# Designing a minibinder against a DUF1801 protein

The target is a DUF1801 domain-containing protein from Bacteroidota, possibly one domain of a longer chain: MRNDTLFSTVEAYWAAQPSQTLPRLLELRAFILEVAPQAEERINYNIPAYALVPGGKRDQQILIAGYARHVGFYPSPAVISHFAQELAGYEQGKGSVQFSIQDALPRDLILRMVRYRMERLEKEGK

The starting binder has 65 residues: MLKFKNKEEQAKYLEKALLIFASQAKERIERMKKAGKSSKEIRAVLKKMLKRLKELIKEAEKGLQ

Predicted structure:
Amino acid sequence: MRNDTLFSTVEAYWAAQPSQTLPRLLELRAFILEVAPQAEERINYNIPAYALVPGGKRDQQILIAGYARHVGFYPSPAVISHFAQELAGYEQGKGSVQFSIQDALPRDLILRMVRYRMERLEKEGK
Amino acid sequence: MLKFKNKEEQAKYLEKALLIFASQAKERIERMKKAGKSSKEIRAVLKKMLKRLKELIKEAEKGLQ
């Protein structure tokens, strides 16, 4: 039903999230902005996207999404691969990991994943 | 495009959006104060947040019309 809703702003996205999911999603957002305060916040692929360089496209973005019982974190395939051992207890895909809304987010792990992504982008730009 | 079946659904959406906005504004002010940001800097951030809230309200109004 809400899968057909198109969002133009992150504010509209937050308002559409399930009440049980929103707190975890905003916490995940806060961790990203803690590491990358310069990140550009916008909608891409109909979910919140954080461009880590000015004007960054999908390959320079971290995305997040809210669902009924979990939040999705999309830091890139390279980040997921690098942290594979520490992510073993989580449901994951090639470029994604899911965190249950019933559990605390692994703050330190998420911060390190965002820092790693930032470091890789800096090296690739040099 | 946001679409609502009726005015009651639209009002519930707007109420939720306002509550989230208030919480995010409070959090932002607290963080900026802890970081030693000036009143001018805090006002600028809040102005941008208000601009996006106004856009959300306009989109919600279109979703009923």
């Amino acid at each position: 039903m809400r899968n057909d809703t198109l969002f133009s702003t992150v504010e509209a996205y937050w308002a559409a999230q399930p009440s049980q999911t929103l707190p975890r999603l905003l916490e995940l957002r806060a961790f990203i902005l803690e590491v990358a305060p310069q990140a550009e916040e916008r909608i891409n692929y109909n979910i919140p996207a954080y461009a880590l360089v000015p004007g960054g496209k999908r390959d320079q973005q971290i995305l997040i999404a809210g669902y009924a019982r979990h939040v999705g974190f999309y830091p890139s395939p390279a980040v997921i691969s690098h942290f594979a051992q520490e992510l073993a207890g989580y449901e994951q895909g090639k470029g994604s990991v899911q965190f249950s809304i019933q559990d605390a987010l692994p703050r330190d792990l998420i911060l390190r994943m965002v820092r790693y992504r930032m470091e890789r982008l800096e090296k690739e730009g040099k | 495009m946001l679409k609502f079946k009726n005015k009651e659904e639209q009002a519930k959406y707007l109420e939720k959006a306002l509550l989230i906005f208030a919480s995010q504004a409070k959090e932002r002010i607290e963080r900026m104060k802890k970081a030693g940001k000036s009143s001018k800097e805090i006002r600028a951030v809040l102005k941008k947040m208000l601009k996006r809230l106004k856009e959300l309200i306009k989109e919600a109004e279109k979703g009923l019309q």

The site on the target combines helical residues, including E11, W14, A15, L26 and R29, with loop residues such as P37 and Q38 and a strand carrying E41. At the start, the binder's first helix sets Y13 and K16 against target A15, and I20 and Q24 against target W14. Its second helix supplies R52, which forms a salt bridge with target E11, along with E55 and L56.

All structures and outcomes here are computed, and none has been tested by experiment. Each variant makes one mutation in the binder and is compared with the running best.

1. K37->Y, in a binder loop, is expected to give a much stronger binder. The lysine has no lasting contact with the target, whereas the tyrosine lies against target P37 and Q38 and hydrogen-bonds to Q38. Aromatic rings sit well on proline, so this may anchor the loop. Along the first helix, binder Q24 also gains contacts with target L26 and R29, and binder R28 forms a salt bridge with target E41. This variant becomes the running best.

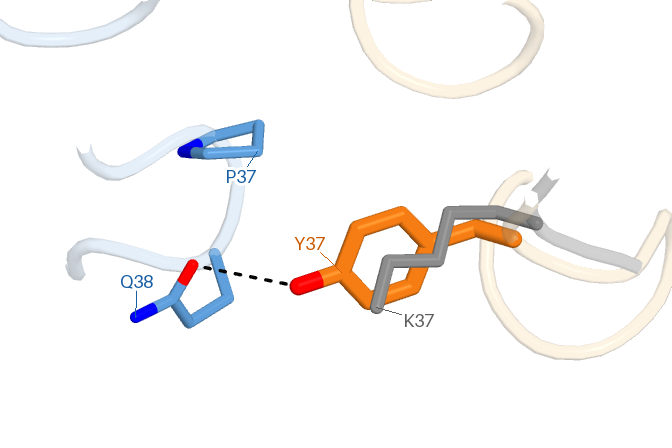
K37->Y beside target P37 and Q38, with the old binder laid onto the new pose, the old side chain in gray, the new one in orange and target residues in blue. In every panel, a dashed line is a polar contact in that particular model; the text counts only contacts that most of the models share.

2. The predicted effect of Q24->L, in the first helix, is positive. The glutamine touches target L26 and R29 and hydrogen-bonds to R29. Leucine gives up that bond but keeps both neighbors and adds target W14, while binder M32 picks up target Q38. A pocket lined by tryptophan, leucine and the stem of an arginine plausibly prefers a hydrocarbon to an amide. L24 is carried forward.

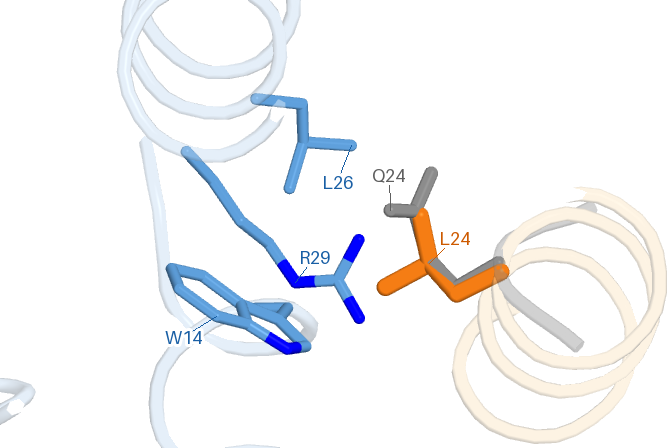
Q24->L with target W14, L26 and R29.

3. R28->V, one turn along the helix, is expected to hurt badly. Although close to the like charge of target R29, the arginine rests on target L33, hydrogen-bonds to the backbone of P37 and A39, and pairs with E41. Valine holds none of these contacts. The binder shifts position, and its M32 and A35 lose their hold on the target's P37 loop, which suggests that R28 helps fix this end of the helix. The arginine stays.

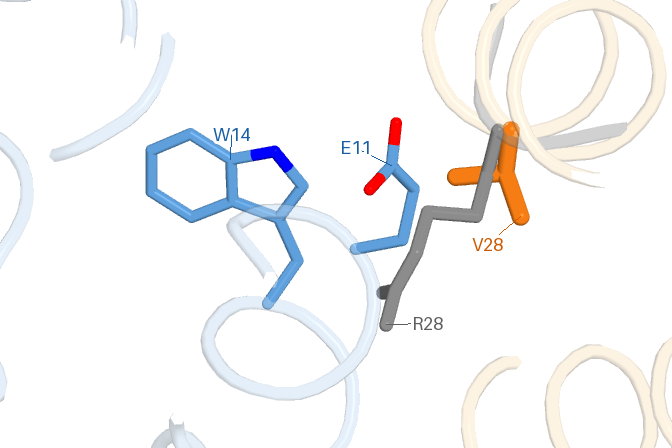
R28->V with target E11 and W14, the old binder laid onto the new pose.

4. L2->F, near the binder's N-terminus, is expected to make no real difference. Neither side chain keeps a consistent contact with the target, so the larger ring seems to have nothing to grip. The running best keeps L2.

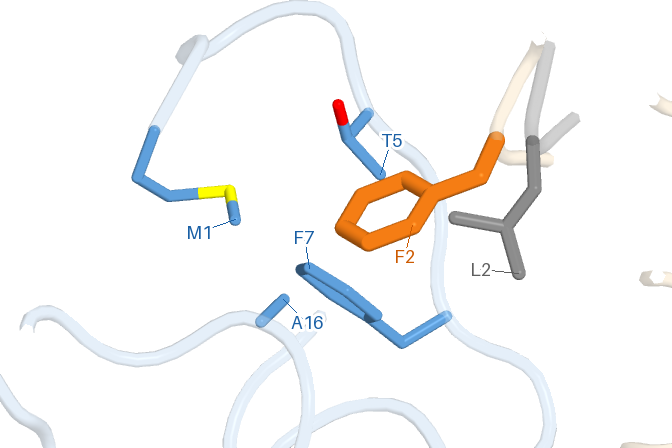
L2->F near target M1, T5, F7 and A16.

5. With E59->V, in the second helix, the predicted effect is neutral. The glutamate only grazes target S8, and valine makes no lasting contact. Neither the charge nor that light touch appears to matter much, and the mutation is not kept.

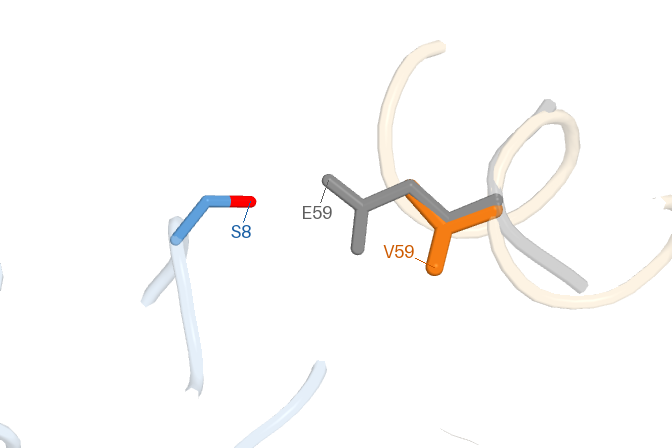
E59->V near target S8.

6. I20->L, in the first helix, is expected to leave binding about where it is. Both isomers nestle against target W14 and L22, so this hydrophobic patch seems to accept either branching pattern. Binder M32 loses contact with target Q38 at no evident cost. I20 remains.

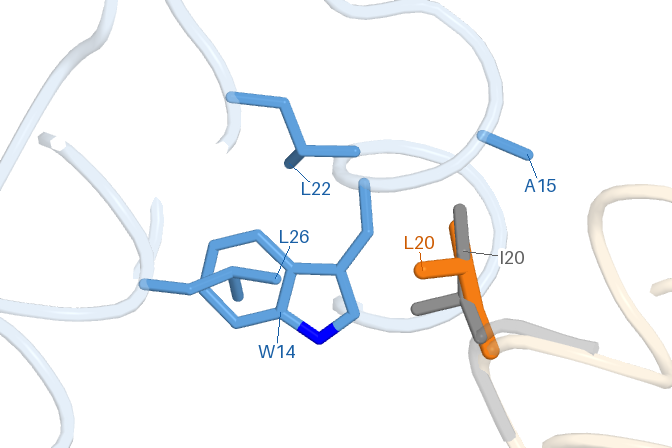
I20->L with target W14, A15, L22 and L26.

7. R52->Y, in the second helix, is expected to make a far weaker binder. The arginine lies along target T9 and E11, forms salt bridges with E11 and E41, and hydrogen-bonds to the E41 backbone. Tyrosine retains only T9. Binder R28 also loses its salt bridge to target E41, and binder K16 its hydrogen bond to the target Q17 backbone. A bulky ring seems a poor match for this acidic spot, and the variant is dropped.

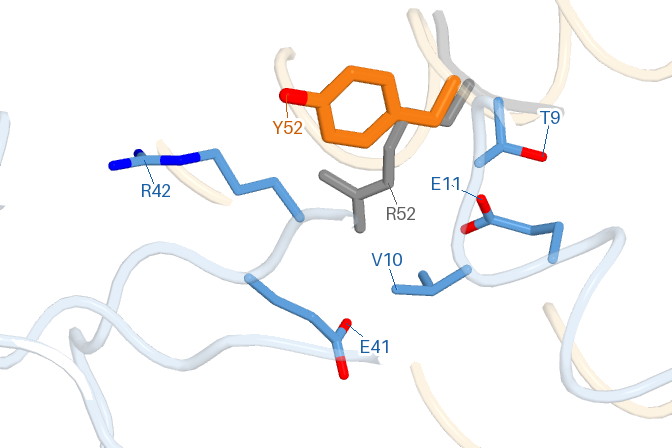
R52->Y with target T9, E11, E41 and R42.

8. For L56->H, a turn farther along, the predicted effect is negative. Histidine touches the same target residues as leucine, E11 and A12, but binder E55 slips off target T9 and binder K16 loses its bond to the target Q17 backbone. The contacts at position 56 do not explain the result, though a flat, polar ring may fit against the alanine less well. Leucine is retained.

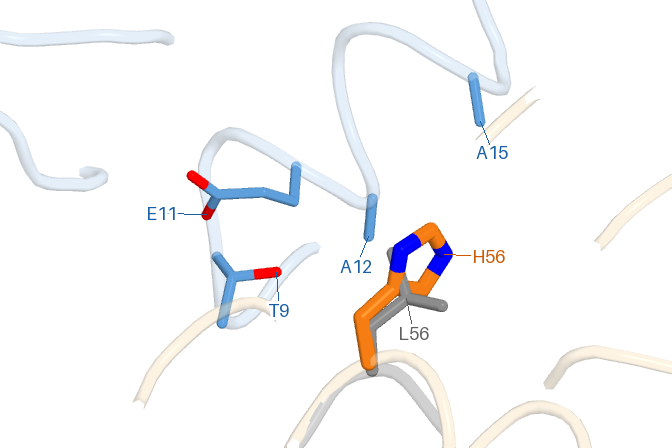
L56->H with target T9, E11, A12 and A15.

9. Y13->F, early in the first helix, is expected to help. Tyrosine contacts only target A15, while phenylalanine reaches target M1, A12, A15 and A16. Without the hydroxyl, the ring can probably settle more fully onto this nonpolar surface. The binder's N-terminus joins in too: its M1 makes a backbone hydrogen bond with target L6, its L2 meets target A12, and its F4 meets target M1. The running best now carries Y37, L24 and F13.

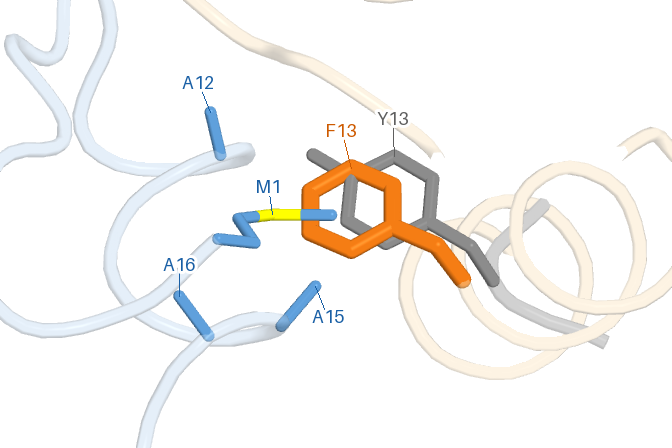
Y13->F with target M1, A12, A15 and A16.

10. The predicted effect of R52->V is strongly negative. Valine still touches target T9 and E11, but cannot replace the arginine's salt bridges or hydrogen bond. Binder F21 moves against target E11, and binder R28 again loses its pairing with target E41. As with tyrosine, E11 has no polar bond from position 52, which may be the shared problem. R52 stays.

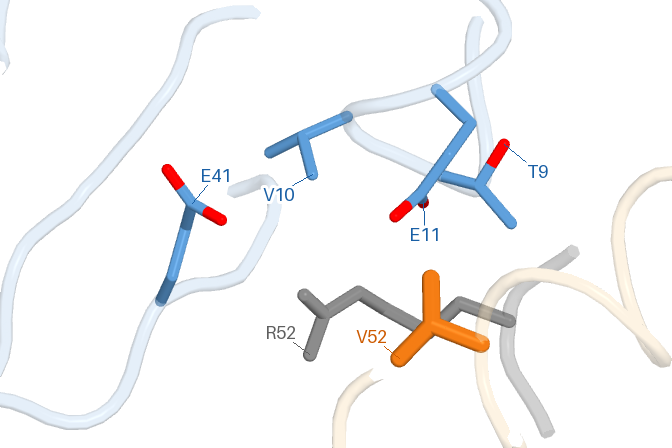
R52->V with target T9, V10, E11 and E41.

11. F21->R, midway along the first helix, is expected to yield a weaker binder. The phenylalanine just brushes target E11. Arginine contacts target E11 and W14 and forms salt bridges with E11 and E41, but comes close to the positive charge of target R29. Binder K48 gains a salt bridge to target E40, while binder F4 and F13 leave target M1 and binder K16 loses its bond to target Q17. Charge crowding and those losses may outweigh the new pairs. The mutation is set aside.

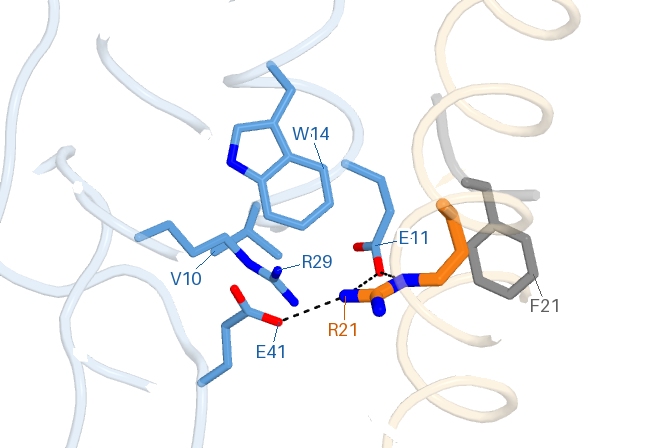
F21->R with target E11, W14, R29 and E41.

12. M1->G, at the binder's first residue, is expected neither to help nor to hurt. The hydrogen bond to target L6 runs from backbone to backbone, so glycine makes it just as methionine does. The side chain appears dispensable, and the running best is unchanged.

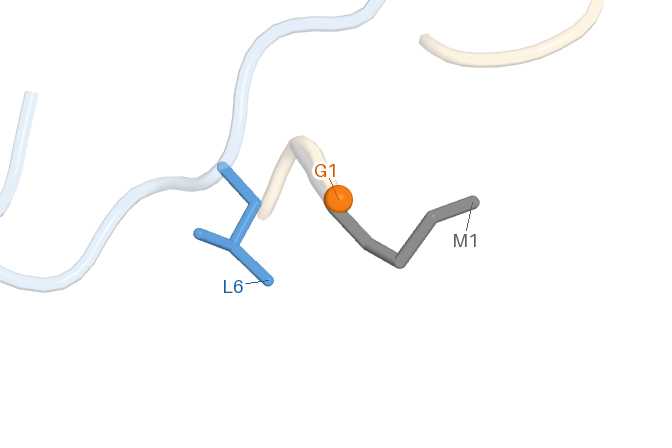
Binder M1->G beside target L6.

13. A35->L, at the end of the first helix, has little predicted effect. Leucine turns the alanine's faint touch on target P37 into a fuller contact, and binder K48 pairs with target E40. However, binder F4 loses target M1 and binder R31 no longer leans on target A30. The gains and losses may cancel, and A35 is kept.

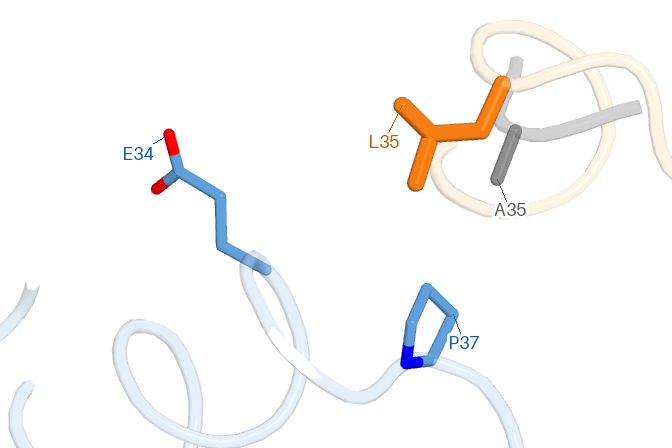
A35->L with target E34 and P37.

14. R52->S is expected to bind about as well as the running best. Serine replaces the arginine's whole network with a hydrogen bond to target E11. Binder F21 closes in on E11 and binder Y37 hydrogen-bonds to target Q38, while binder F4 loses target M1. Unlike tyrosine and valine, serine leaves the bridge from binder R28 to target E41 intact. Position 52 therefore may not need a charge, provided it bonds to E11 and leaves that bridge undisturbed. With no clear gain, R52 remains.

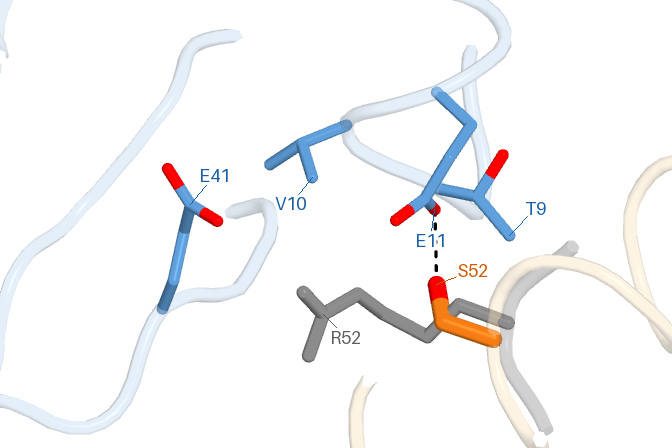
R52->S with target T9, V10, E11 and E41.

15. M49->R, in the second helix, is expected to hurt a great deal. The methionine has only a glancing contact with target E11. Arginine forms salt bridges with target E11 and E41, but sits near target R29. Although binder K48 pairs with target E40, binder R28 loses target E41 and binder F13 loses target M1. The new arginine probably competes for glutamates that already have partners, and it is not adopted.

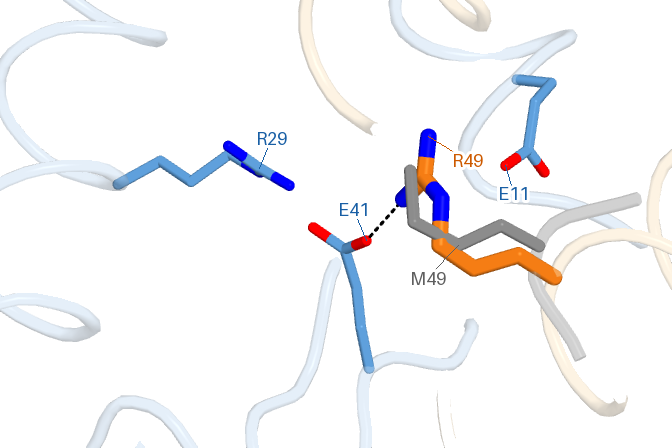
M49->R with target E11, R29 and E41.

16. R28->V returns, now alongside F13, and the predicted effect is negative. Valine again gives up the arginine's contacts with target L33, the P37 and A39 backbone, and E41. Binder R31 also comes off target A30, and binder Y37 off target Q38. The penalty is smaller than in variant 3, but a short nonpolar side chain still seems unable to stand in for R28, which is retained.

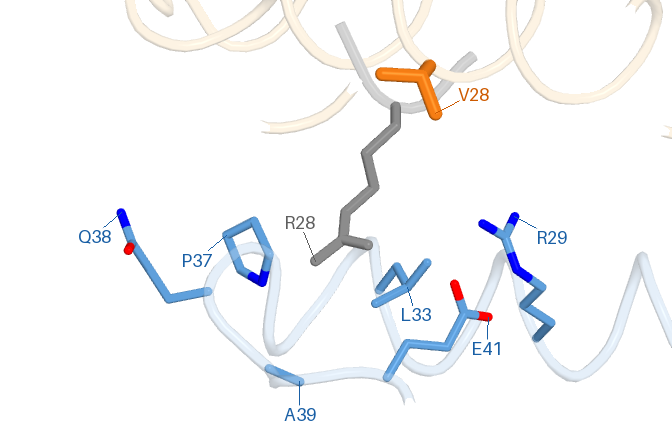
R28->V with target R29, L33, P37, A39 and E41.

17. I29->V, in the first helix, is expected to leave binding essentially unchanged. Neither residue has a lasting contact with the target, so removing a methyl group here probably goes unnoticed at the interface. The binder keeps I29.

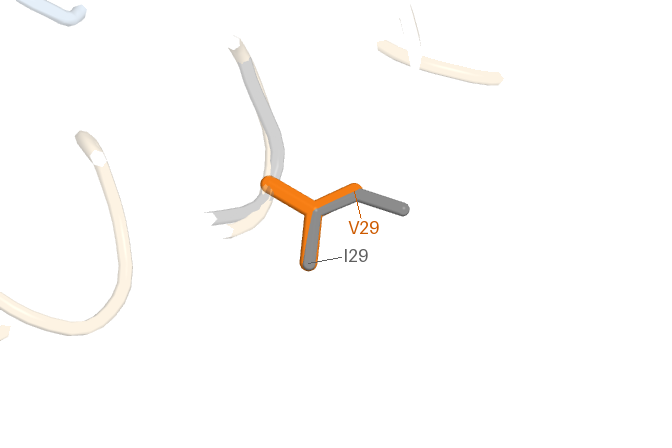
Binder I29->V, with no target residue near enough to be drawn.

18. The predicted effect of A17->L, in the first helix, is sharply negative. The alanine lightly touches target E11 and A15. With leucine, the binder cannot be placed reliably on the target, so there are no new contacts to interpret. One possibility is that the helices approach too closely here to admit a larger side chain. The variant is discarded.

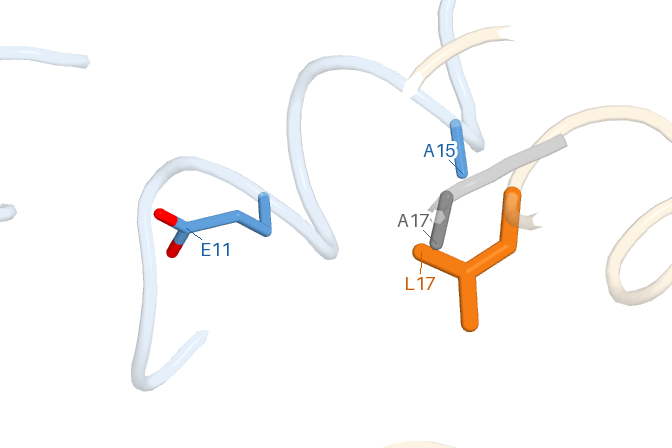
A17->L with target E11 and A15.

The best design overall is variant 9, which combines K37->Y, Q24->L and Y13->F. Its interface is modelled with confidence, and it is expected to be a much stronger binder than the starting design.

Its sequence is: MLKFKNKEEQAKFLEKALLIFASLAKERIERMKKAGYSSKEIRAVLKKMLKRLKELIKEAEKGLQ

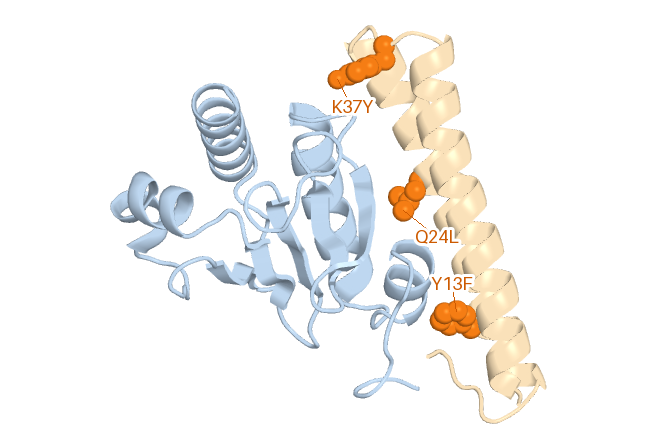
The whole final complex, with the target in pale blue, the binder in pale orange and the side chains that differ from the start as orange spheres.

For this target, the predictions favor nonpolar contacts spread along the binder's first helix and the loop after it. Phenylalanine at binder position 13 covers target M1, A12, A15 and A16. Isoleucine or leucine at 20 and leucine at 24 meet the patch around target W14, and tyrosine at 37 rests on target P37 and Q38. On the second helix, leucine at 56 is preferred to histidine beside target A12.

The polar contacts they favor are more specific. Binder position 28 calls for arginine, which reaches both target E41 and the backbone of the preceding loop. Position 52 does best with a side chain that bonds to target E11, either arginine or serine. Binder K16, R31 and E27 add contacts in the final model, but were not varied.

The predictions argue against valine at 28, tyrosine or valine at 52, and enlarging A17 to leucine. They also disfavor extra arginines at 21 or 49, which gain salt bridges but crowd target R29. The substitutions tried at binder positions 1, 2, 29, 35 and 59 make little predicted difference.